# A nanobody against an FeS cluster biogenesis protein

The starting design is a nanobody that meets an FeS cluster biogenesis domain-containing protein from Bacillaceae through its CDR2 and CDR3 loops. The structures and binding effects described here may be plausible, but all are computed, not measured.

Target sequence: MKVHFTELAKDQLDSYYNEHQQQAGLQLLYDTDGCGCSVDGVFILTIQDEQEHVDMELSSNYRPVGIESRHAVFLDEEMTVDFLPKYQTFMLKSDQQIINPRMRFVSRRENDGEET

Starting nanobody: QVQLQESGGGLVQAGGSLRLSCAASGGTVSTYNMGWFRQAPGKEREFVAASFREVDLTYYADSVRGRFTISRDNAKNTVYLEMNSLKPEDTAVYYCAAWLSPIVRLSGQGSADFWGQGTQVTVSS

The predicted pose of the binder on its target:
Amino acid sequence: MKVHFTELAKDQLDSYYNEHQQQAGLQLLYDTDGCGCSVDGVFILTIQDEQEHVDMELSSNYRPVGIESRHAVFLDEEMTVDFLPKYQTFMLKSDQQIINPRMRFVSRRENDGEET
Amino acid sequence: QVQLQESGGGLVQAGGSLRLSCAASGGTVSTYNMGWFRQAPGKEREFVAASFREVDLTYYADSVRGRFTISRDNAKNTVYLEMNSLKPEDTAVYYCAAWLSPIVRLSGQGSADFWGQGTQVTVSS
């Protein structure tokens, strides 16, 4: 499985990585733990956390990207992470489908302290 | 189950405009991702445009971006496709479609869950 980051997506993420001196990879996290509105999950883009259960790594043209392997059924063999300046959002897509038209980037874990 | 009925097709000169309508019944358009596909003779059905229900976001196939506009009128339970600068290559049967899933499939079997009967658009040179 492969993930291609567009130049706009890389530029947006580089702002975070450089500002916070972050070194960790990325994760496509299937989030079902919303604020009581978790009927179906959505993918979010986040910083890999050693406490998260990431057991599968995707090929990437940017930074390492991990997922939980049980969620691969919702994804495609070749995907794109784009950034849409008009909507100020990421998009996760493939040639076959739009997986998340408005994918959030969640850049930190509140109250867990800073990663080192 | 939602039923979809297209209208507004016809014959138009190249460079002309048409507005297609998709009236829904038995369901509410605001609860679906809605879109348009088209099929030219001897070709596979292809994605044209989508409107996502939970966000104010529209998505277009490259071949129509900048020329076509999808919109909704929730009060009329209707979705529109405004087609401008029409080309002979736009000649096809246009289908309204709805997705149950938050994931919008663009191609392959079972791309959308509900389909209209289609309306013919013919663009003459």

Numbering runs sequentially along each chain, not by an antibody scheme. In CDR2, binder F52 rests against target I98 and P101, V55 against target R102, L57 against target Y87 and P101, and Y59 against target M91 and I98. In CDR3, binder I103 touches target Q97 and I99, while V104 and L106 form backbone-to-backbone hydrogen bonds with target I98 and Q96, respectively. L106 also lies against target Q96, Q97 and I98.

Every change is made in the binder, and each variant is compared with the current lead, initially this design.

## CDR2 and its hydrophobic partners

What happens with F to M at position 52 and L to Y at position 57? The variant scores far below the current lead and cannot be placed reliably on the target. Both original residues touch target P101. Losing a rigid ring at 52 or adding a bulky one at 57 could spoil that fit, but the effects cannot be separated.

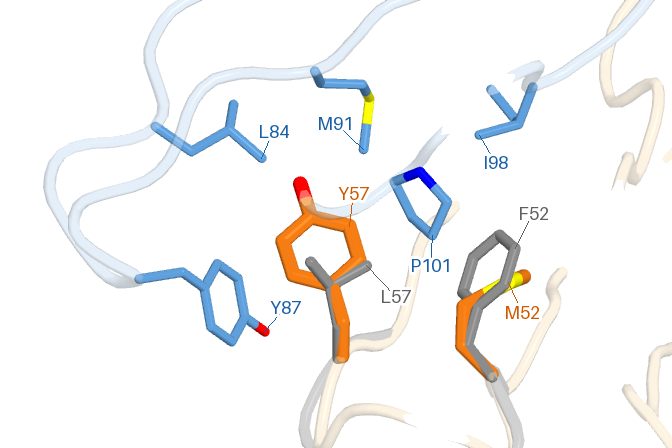
F to M at 52 and L to Y at 57, overlaid on the earlier pose near target Y87, I98 and P101, with old side chains gray, new ones orange and target residues blue. Only one of the repeated predictions is pictured each time, with dashes for its possible hydrogen bonds; the text counts only contacts that most of the models share.

How does L to P at position 57 fare? The predicted effect is strongly negative, and no dependable binding position emerges. Proline probably cannot match leucine's reach toward target Y87 and P101, and it also constrains the backbone.

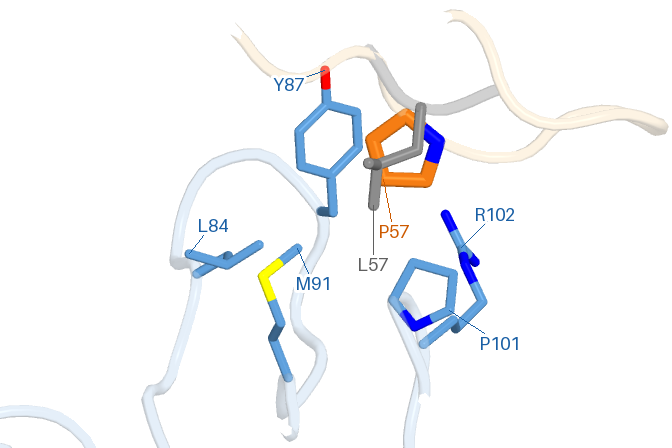
L to P at 57, overlaid on the earlier pose beside target L84, Y87 and P101.

What about F to L at position 52 with S to D at position 107, in CDR3? The modelled interaction gets much weaker, leaving the placement uncertain. Leucine may cover target I98 and P101 less fully. Meanwhile, aspartate replaces a serine that grazes target D95 and Q96, and could be repelled by D95.

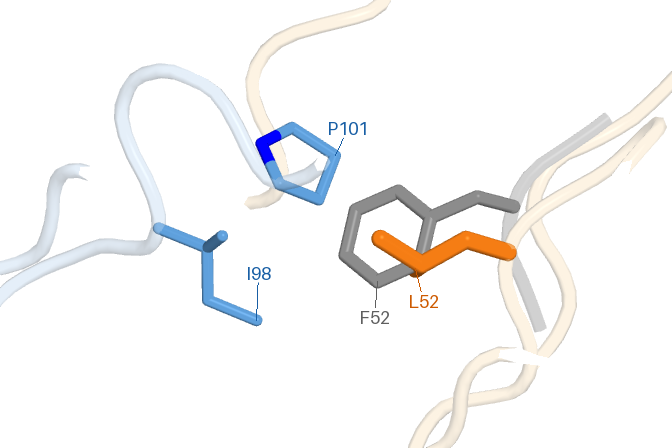
F to L at 52, with target I98 and P101.

What does T to P at position 58 do? The modelled interface deteriorates, and the binder's position becomes doubtful. Threonine only brushes target Y87, so the cost may come from proline distorting the backbone between binder L57 and Y59.

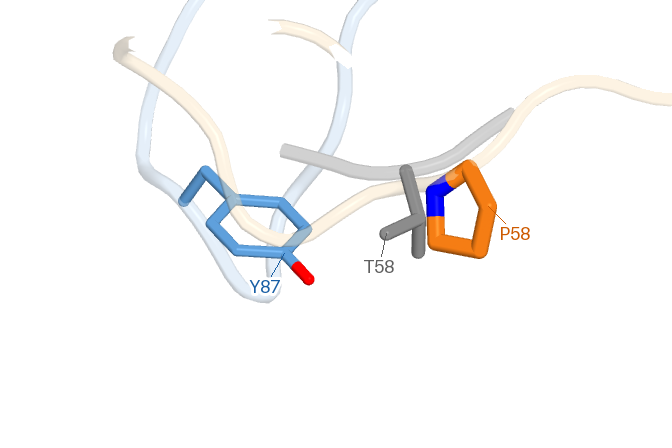
T to P at 58, beside target Y87.

What follows from F to Y at position 52 with Y to I at position 59? This pair scores far below the current lead, with no trustworthy placement. A hydroxyl arrives at the nonpolar contact with target I98 and P101, and the ring over target M91 and I98 disappears. Either could be responsible.

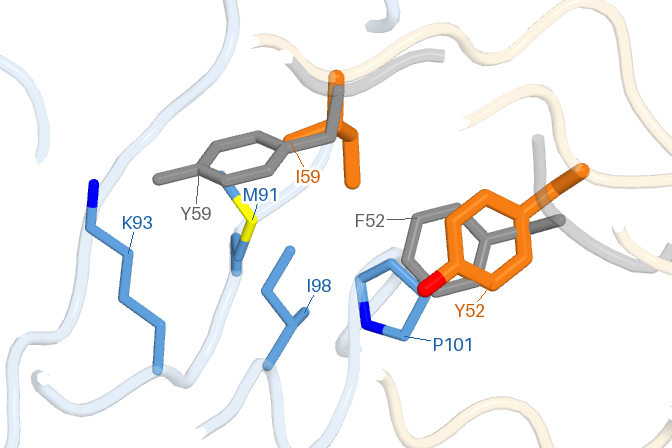
F to Y at 52 and Y to I at 59, with target M91, I98 and P101.

## The CDR3 flanks and binder positions 57 to 59

What comes of W to F at position 99 with S to R at position 107? The predicted effect is neutral, so neither change is kept. Binder position 99 makes no consistent target contact with either ring. Arginine turns serine's glancing contact into a hydrogen bond to the target D95 backbone, without a net gain for the pair.

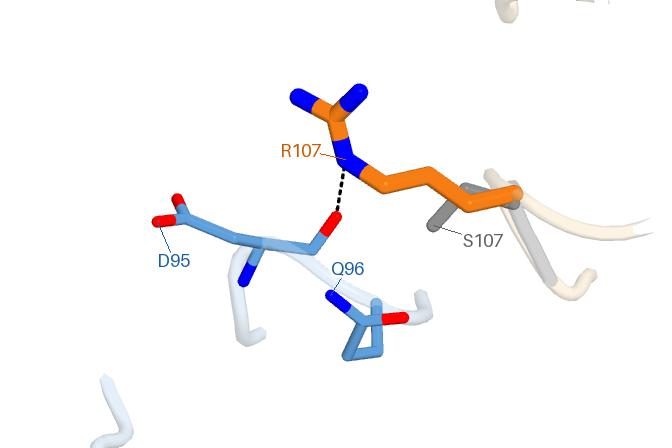
S to R at 107, near target D95 and Q96.

How do T to M at position 58 and Y to W at position 59 compare? The modelled interaction gets weaker. Methionine skims target Y87 as threonine does, and tryptophan keeps tyrosine's contacts with target M91 and I98, so the contacts do not explain the decline.

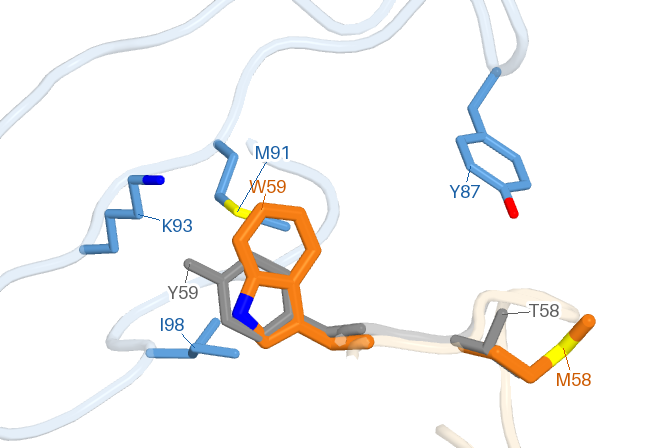
T to M at 58 and Y to W at 59, with target Y87, M91 and I98.

What is the effect of Y to E at position 59? The modelled interface deteriorates sharply, and the binder has no clear position. A charged carboxylate is probably a poor substitute for a broad ring against the nonpolar target M91 and I98.

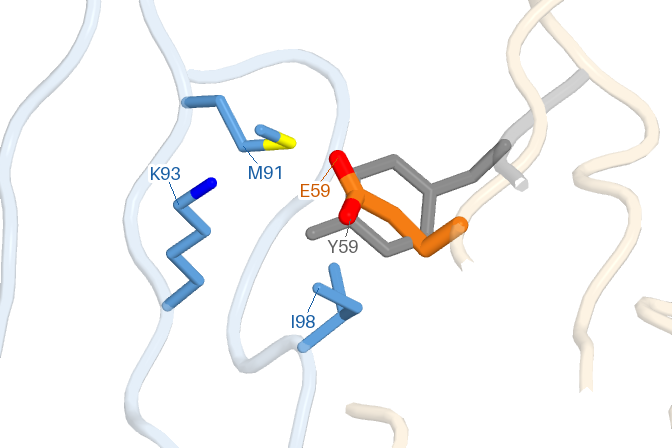
Y to E at 59, near target M91, K93 and I98.

Where does V to W at position 104 leave the design? It scores below the current lead, and its placement is unreliable. Valine's backbone bonds to target I98, and a large, rigid indole may be hard to fit while keeping that pairing.

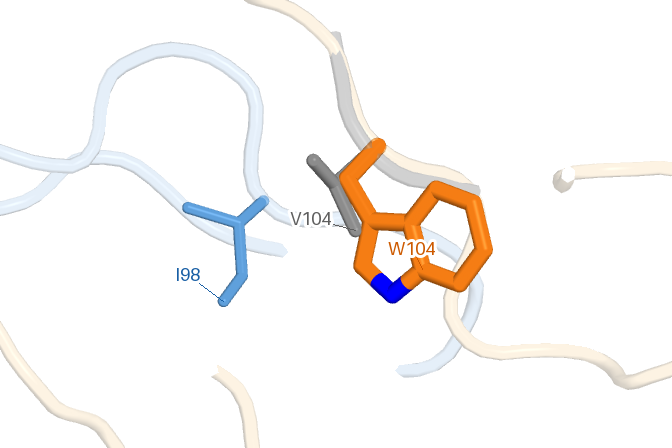
V to W at 104, beside target I98.

And T to R at position 58? The predicted effect is strongly negative, with the arrangement of the complex unresolved. Threonine's faint contact with target Y87 explains little, though a long, charged side chain may be unwelcome here.

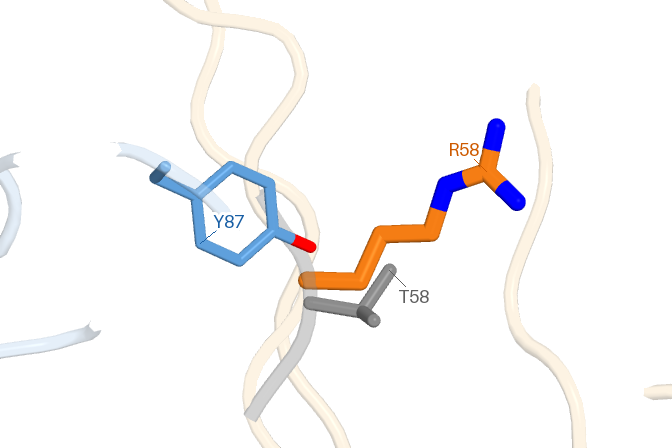
T to R at 58, beside target Y87.

What does L to M at position 57 bring? The variant scores about level with the current lead and is not kept. Methionine retains the contacts with target Y87 and P101 and also reaches target L84. A flexible hydrophobic side chain of similar size appears to serve about as well as leucine.

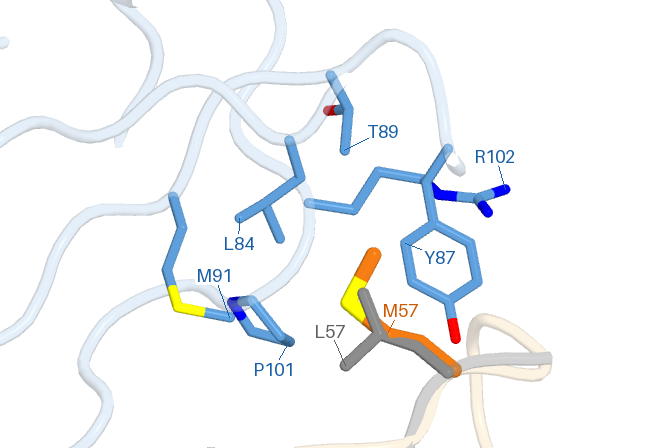
L to M at 57, with target L84, Y87 and P101.

What results from R to S at position 105 with S to Y at position 107? The modelled interaction gets weaker, and no convincing placement is found. The original residues touch the target only lightly, R105 at Q96 and Q97, and S107 at D95 and Q96, so the cause is unclear.

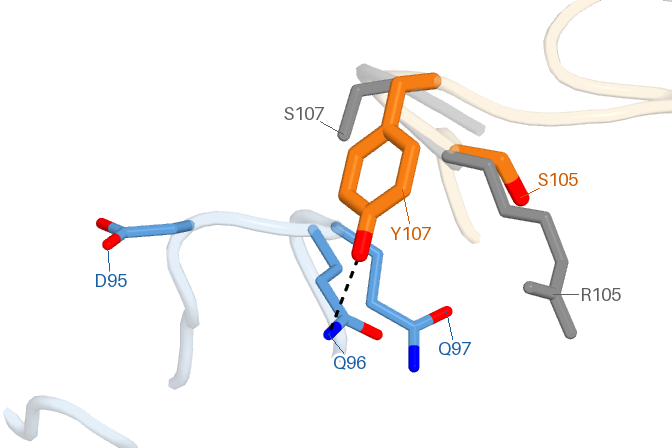
R to S at 105 and S to Y at 107, near target D95, Q96 and Q97.

## Around target Y87 and the strand from Q97 to N100

How does the design respond to V to I at position 55 with V to M at position 104? The modelled interface improves, and this variant becomes the current lead. Isoleucine keeps the contact with target R102. Methionine preserves the backbone bond to target I98 and now nestles against that residue, perhaps fitting where rigid tryptophan does not. Binder L57 also trades target P101 for L84. Neither change can take sole credit.

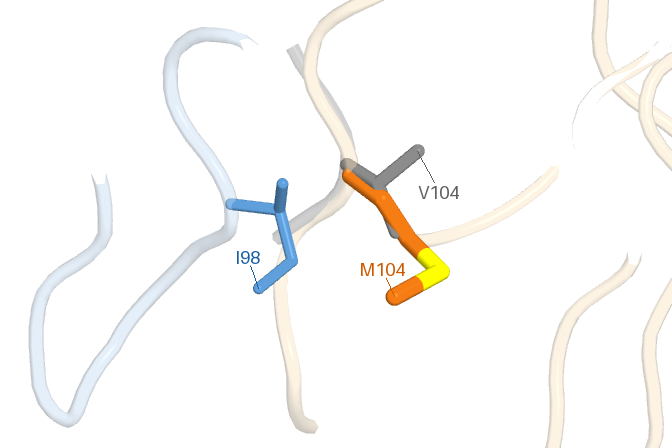
V to M at 104, beside target I98.

What happens with T to L at position 58? The variant scores above the current lead and replaces it. In the preceding design, threonine has both a backbone hydrogen bond and a further hydrogen bond to target Y87. Leucine keeps only the backbone bond, and binder L106 loses touch with target I98. These contacts do not account for the gain, though they suggest that threonine's hydroxyl is dispensable.

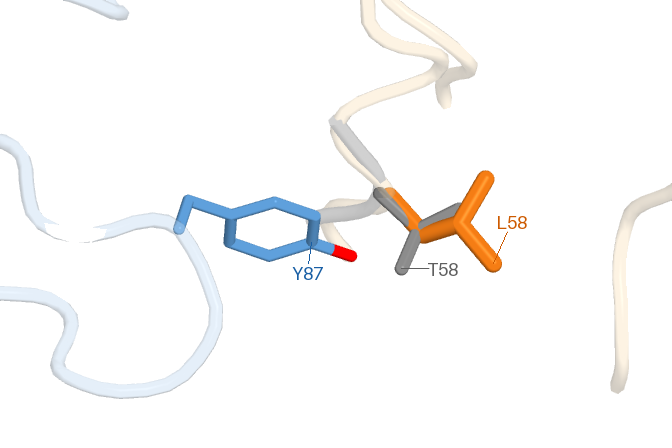
T to L at 58, beside target Y87.

What about D to Y at position 56 with L to M at position 58? The predicted effect is negative. Tyrosine, like aspartate, only grazes target Y87, methionine keeps the backbone bond to it, and binder L106 regains target I98. The contacts offer no clear reason for the loss.

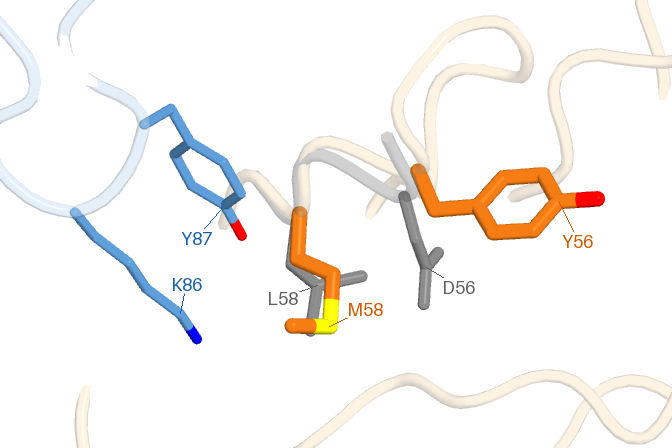
D to Y at 56 and L to M at 58, near target K86 and Y87.

How do I to S at position 103 and L to H at position 106 fare? The modelled interaction gets far weaker, and the binder cannot be positioned with confidence. In the current lead, I103 lies against target I99, while L106 touches target Q96 and Q97 and bonds to the Q96 backbone. Small serine and polar histidine may remove the nonpolar support for this pairing, in unknown shares.

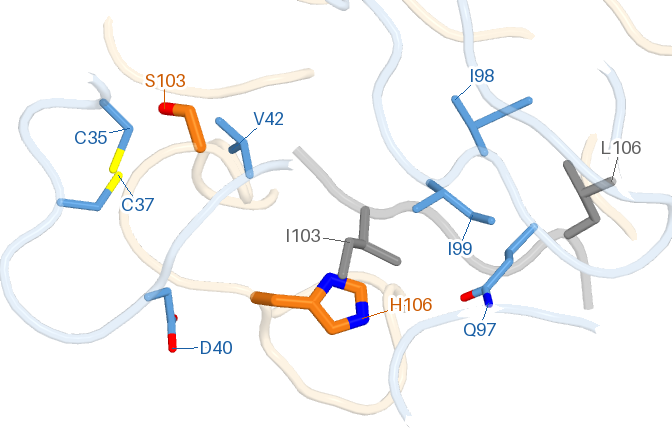
I to S at 103 and L to H at 106, overlaid on the earlier pose near target Q97, I98 and I99.

What does L to A at position 57 do? The modelled interface deteriorates severely, with no reliable placement. Leucine now touches target L84, Y87 and R102, and alanine is probably too short to fill that space, consistent with the results for proline and methionine.

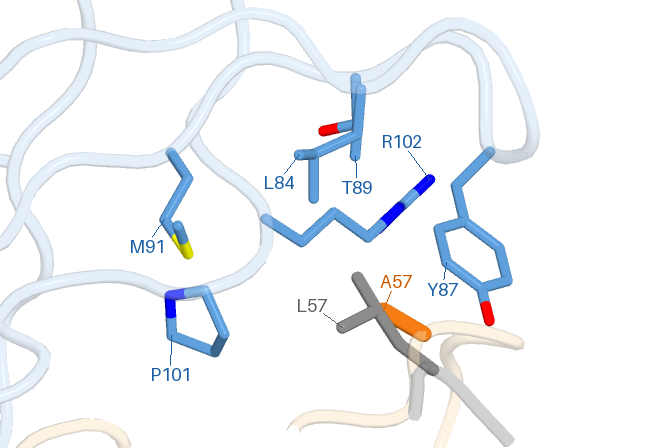
L to A at 57, with target L84, Y87 and R102.

What is the result of I to R at position 103? The predicted effect is positive, and the variant becomes the current lead. Arginine keeps isoleucine's contact with target I99, lies along and hydrogen-bonds to target Q97, and bonds to the backbone of target F74. Its long stem probably preserves the nonpolar contact while its tip reaches polar partners.

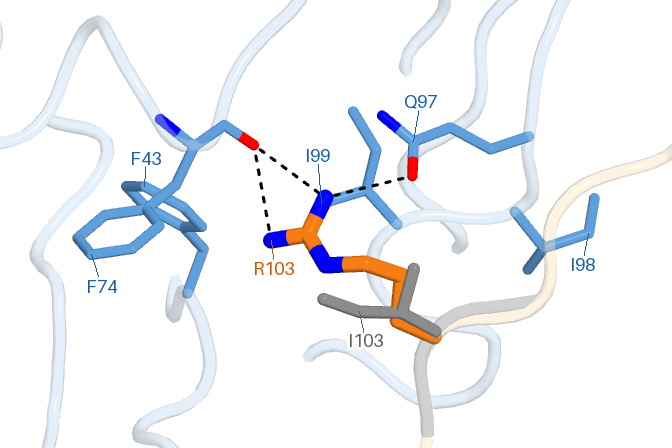
I to R at 103, with target F74, Q97 and I99.

## The whole complex

The best design overall carries V to I at position 55, T to L at 58, I to R at 103 and V to M at 104. It scores far above the starting design, and its interface is predicted with confidence.

Final nanobody: QVQLQESGGGLVQAGGSLRLSCAASGGTVSTYNMGWFRQAPGKEREFVAASFREIDLLYYADSVRGRFTISRDNAKNTVYLEMNSLKPEDTAVYYCAAWLSPRMRLSGQGSADFWGQGTQVTVSS

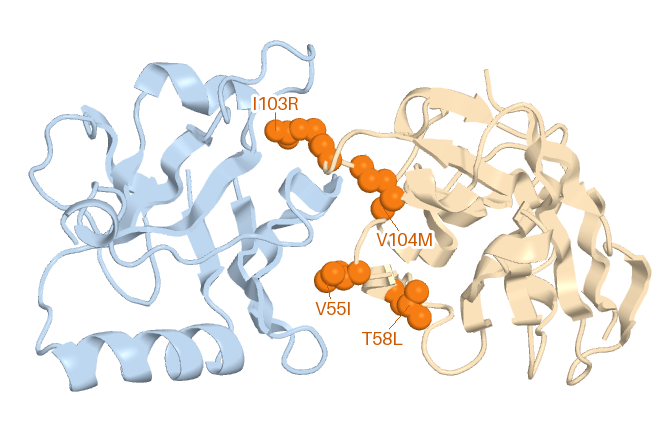
The final complex, with the target pale blue, the binder pale orange and side chains that differ from the start as orange spheres.

## What this target wants

In CDR2, the predictions favor a leucine-sized hydrophobic residue at 57 against target L84 and Y87, and tyrosine at 59 over target M91 and I98, where it also hydrogen-bonds to target K93 in the final model. Leucine is preferred at 58, whose backbone bonds to target Y87. Phenylalanine at 52 covers target I98 and P101 and seems worth keeping, although it is only ever changed alongside another residue. Binder I55 and a salt bridge from binder E54 engage target R102.

In CDR3, they favor backbone pairing with target I98 and Q96, carried by methionine at 104 and leucine at 106, with a long arginine at 103 that combines nonpolar contact with hydrogen bonds.

They argue against alanine or proline at 57, proline or arginine at 58, glutamate at 59 and tryptophan at 104. An added contact alone does not guarantee stronger predicted binding.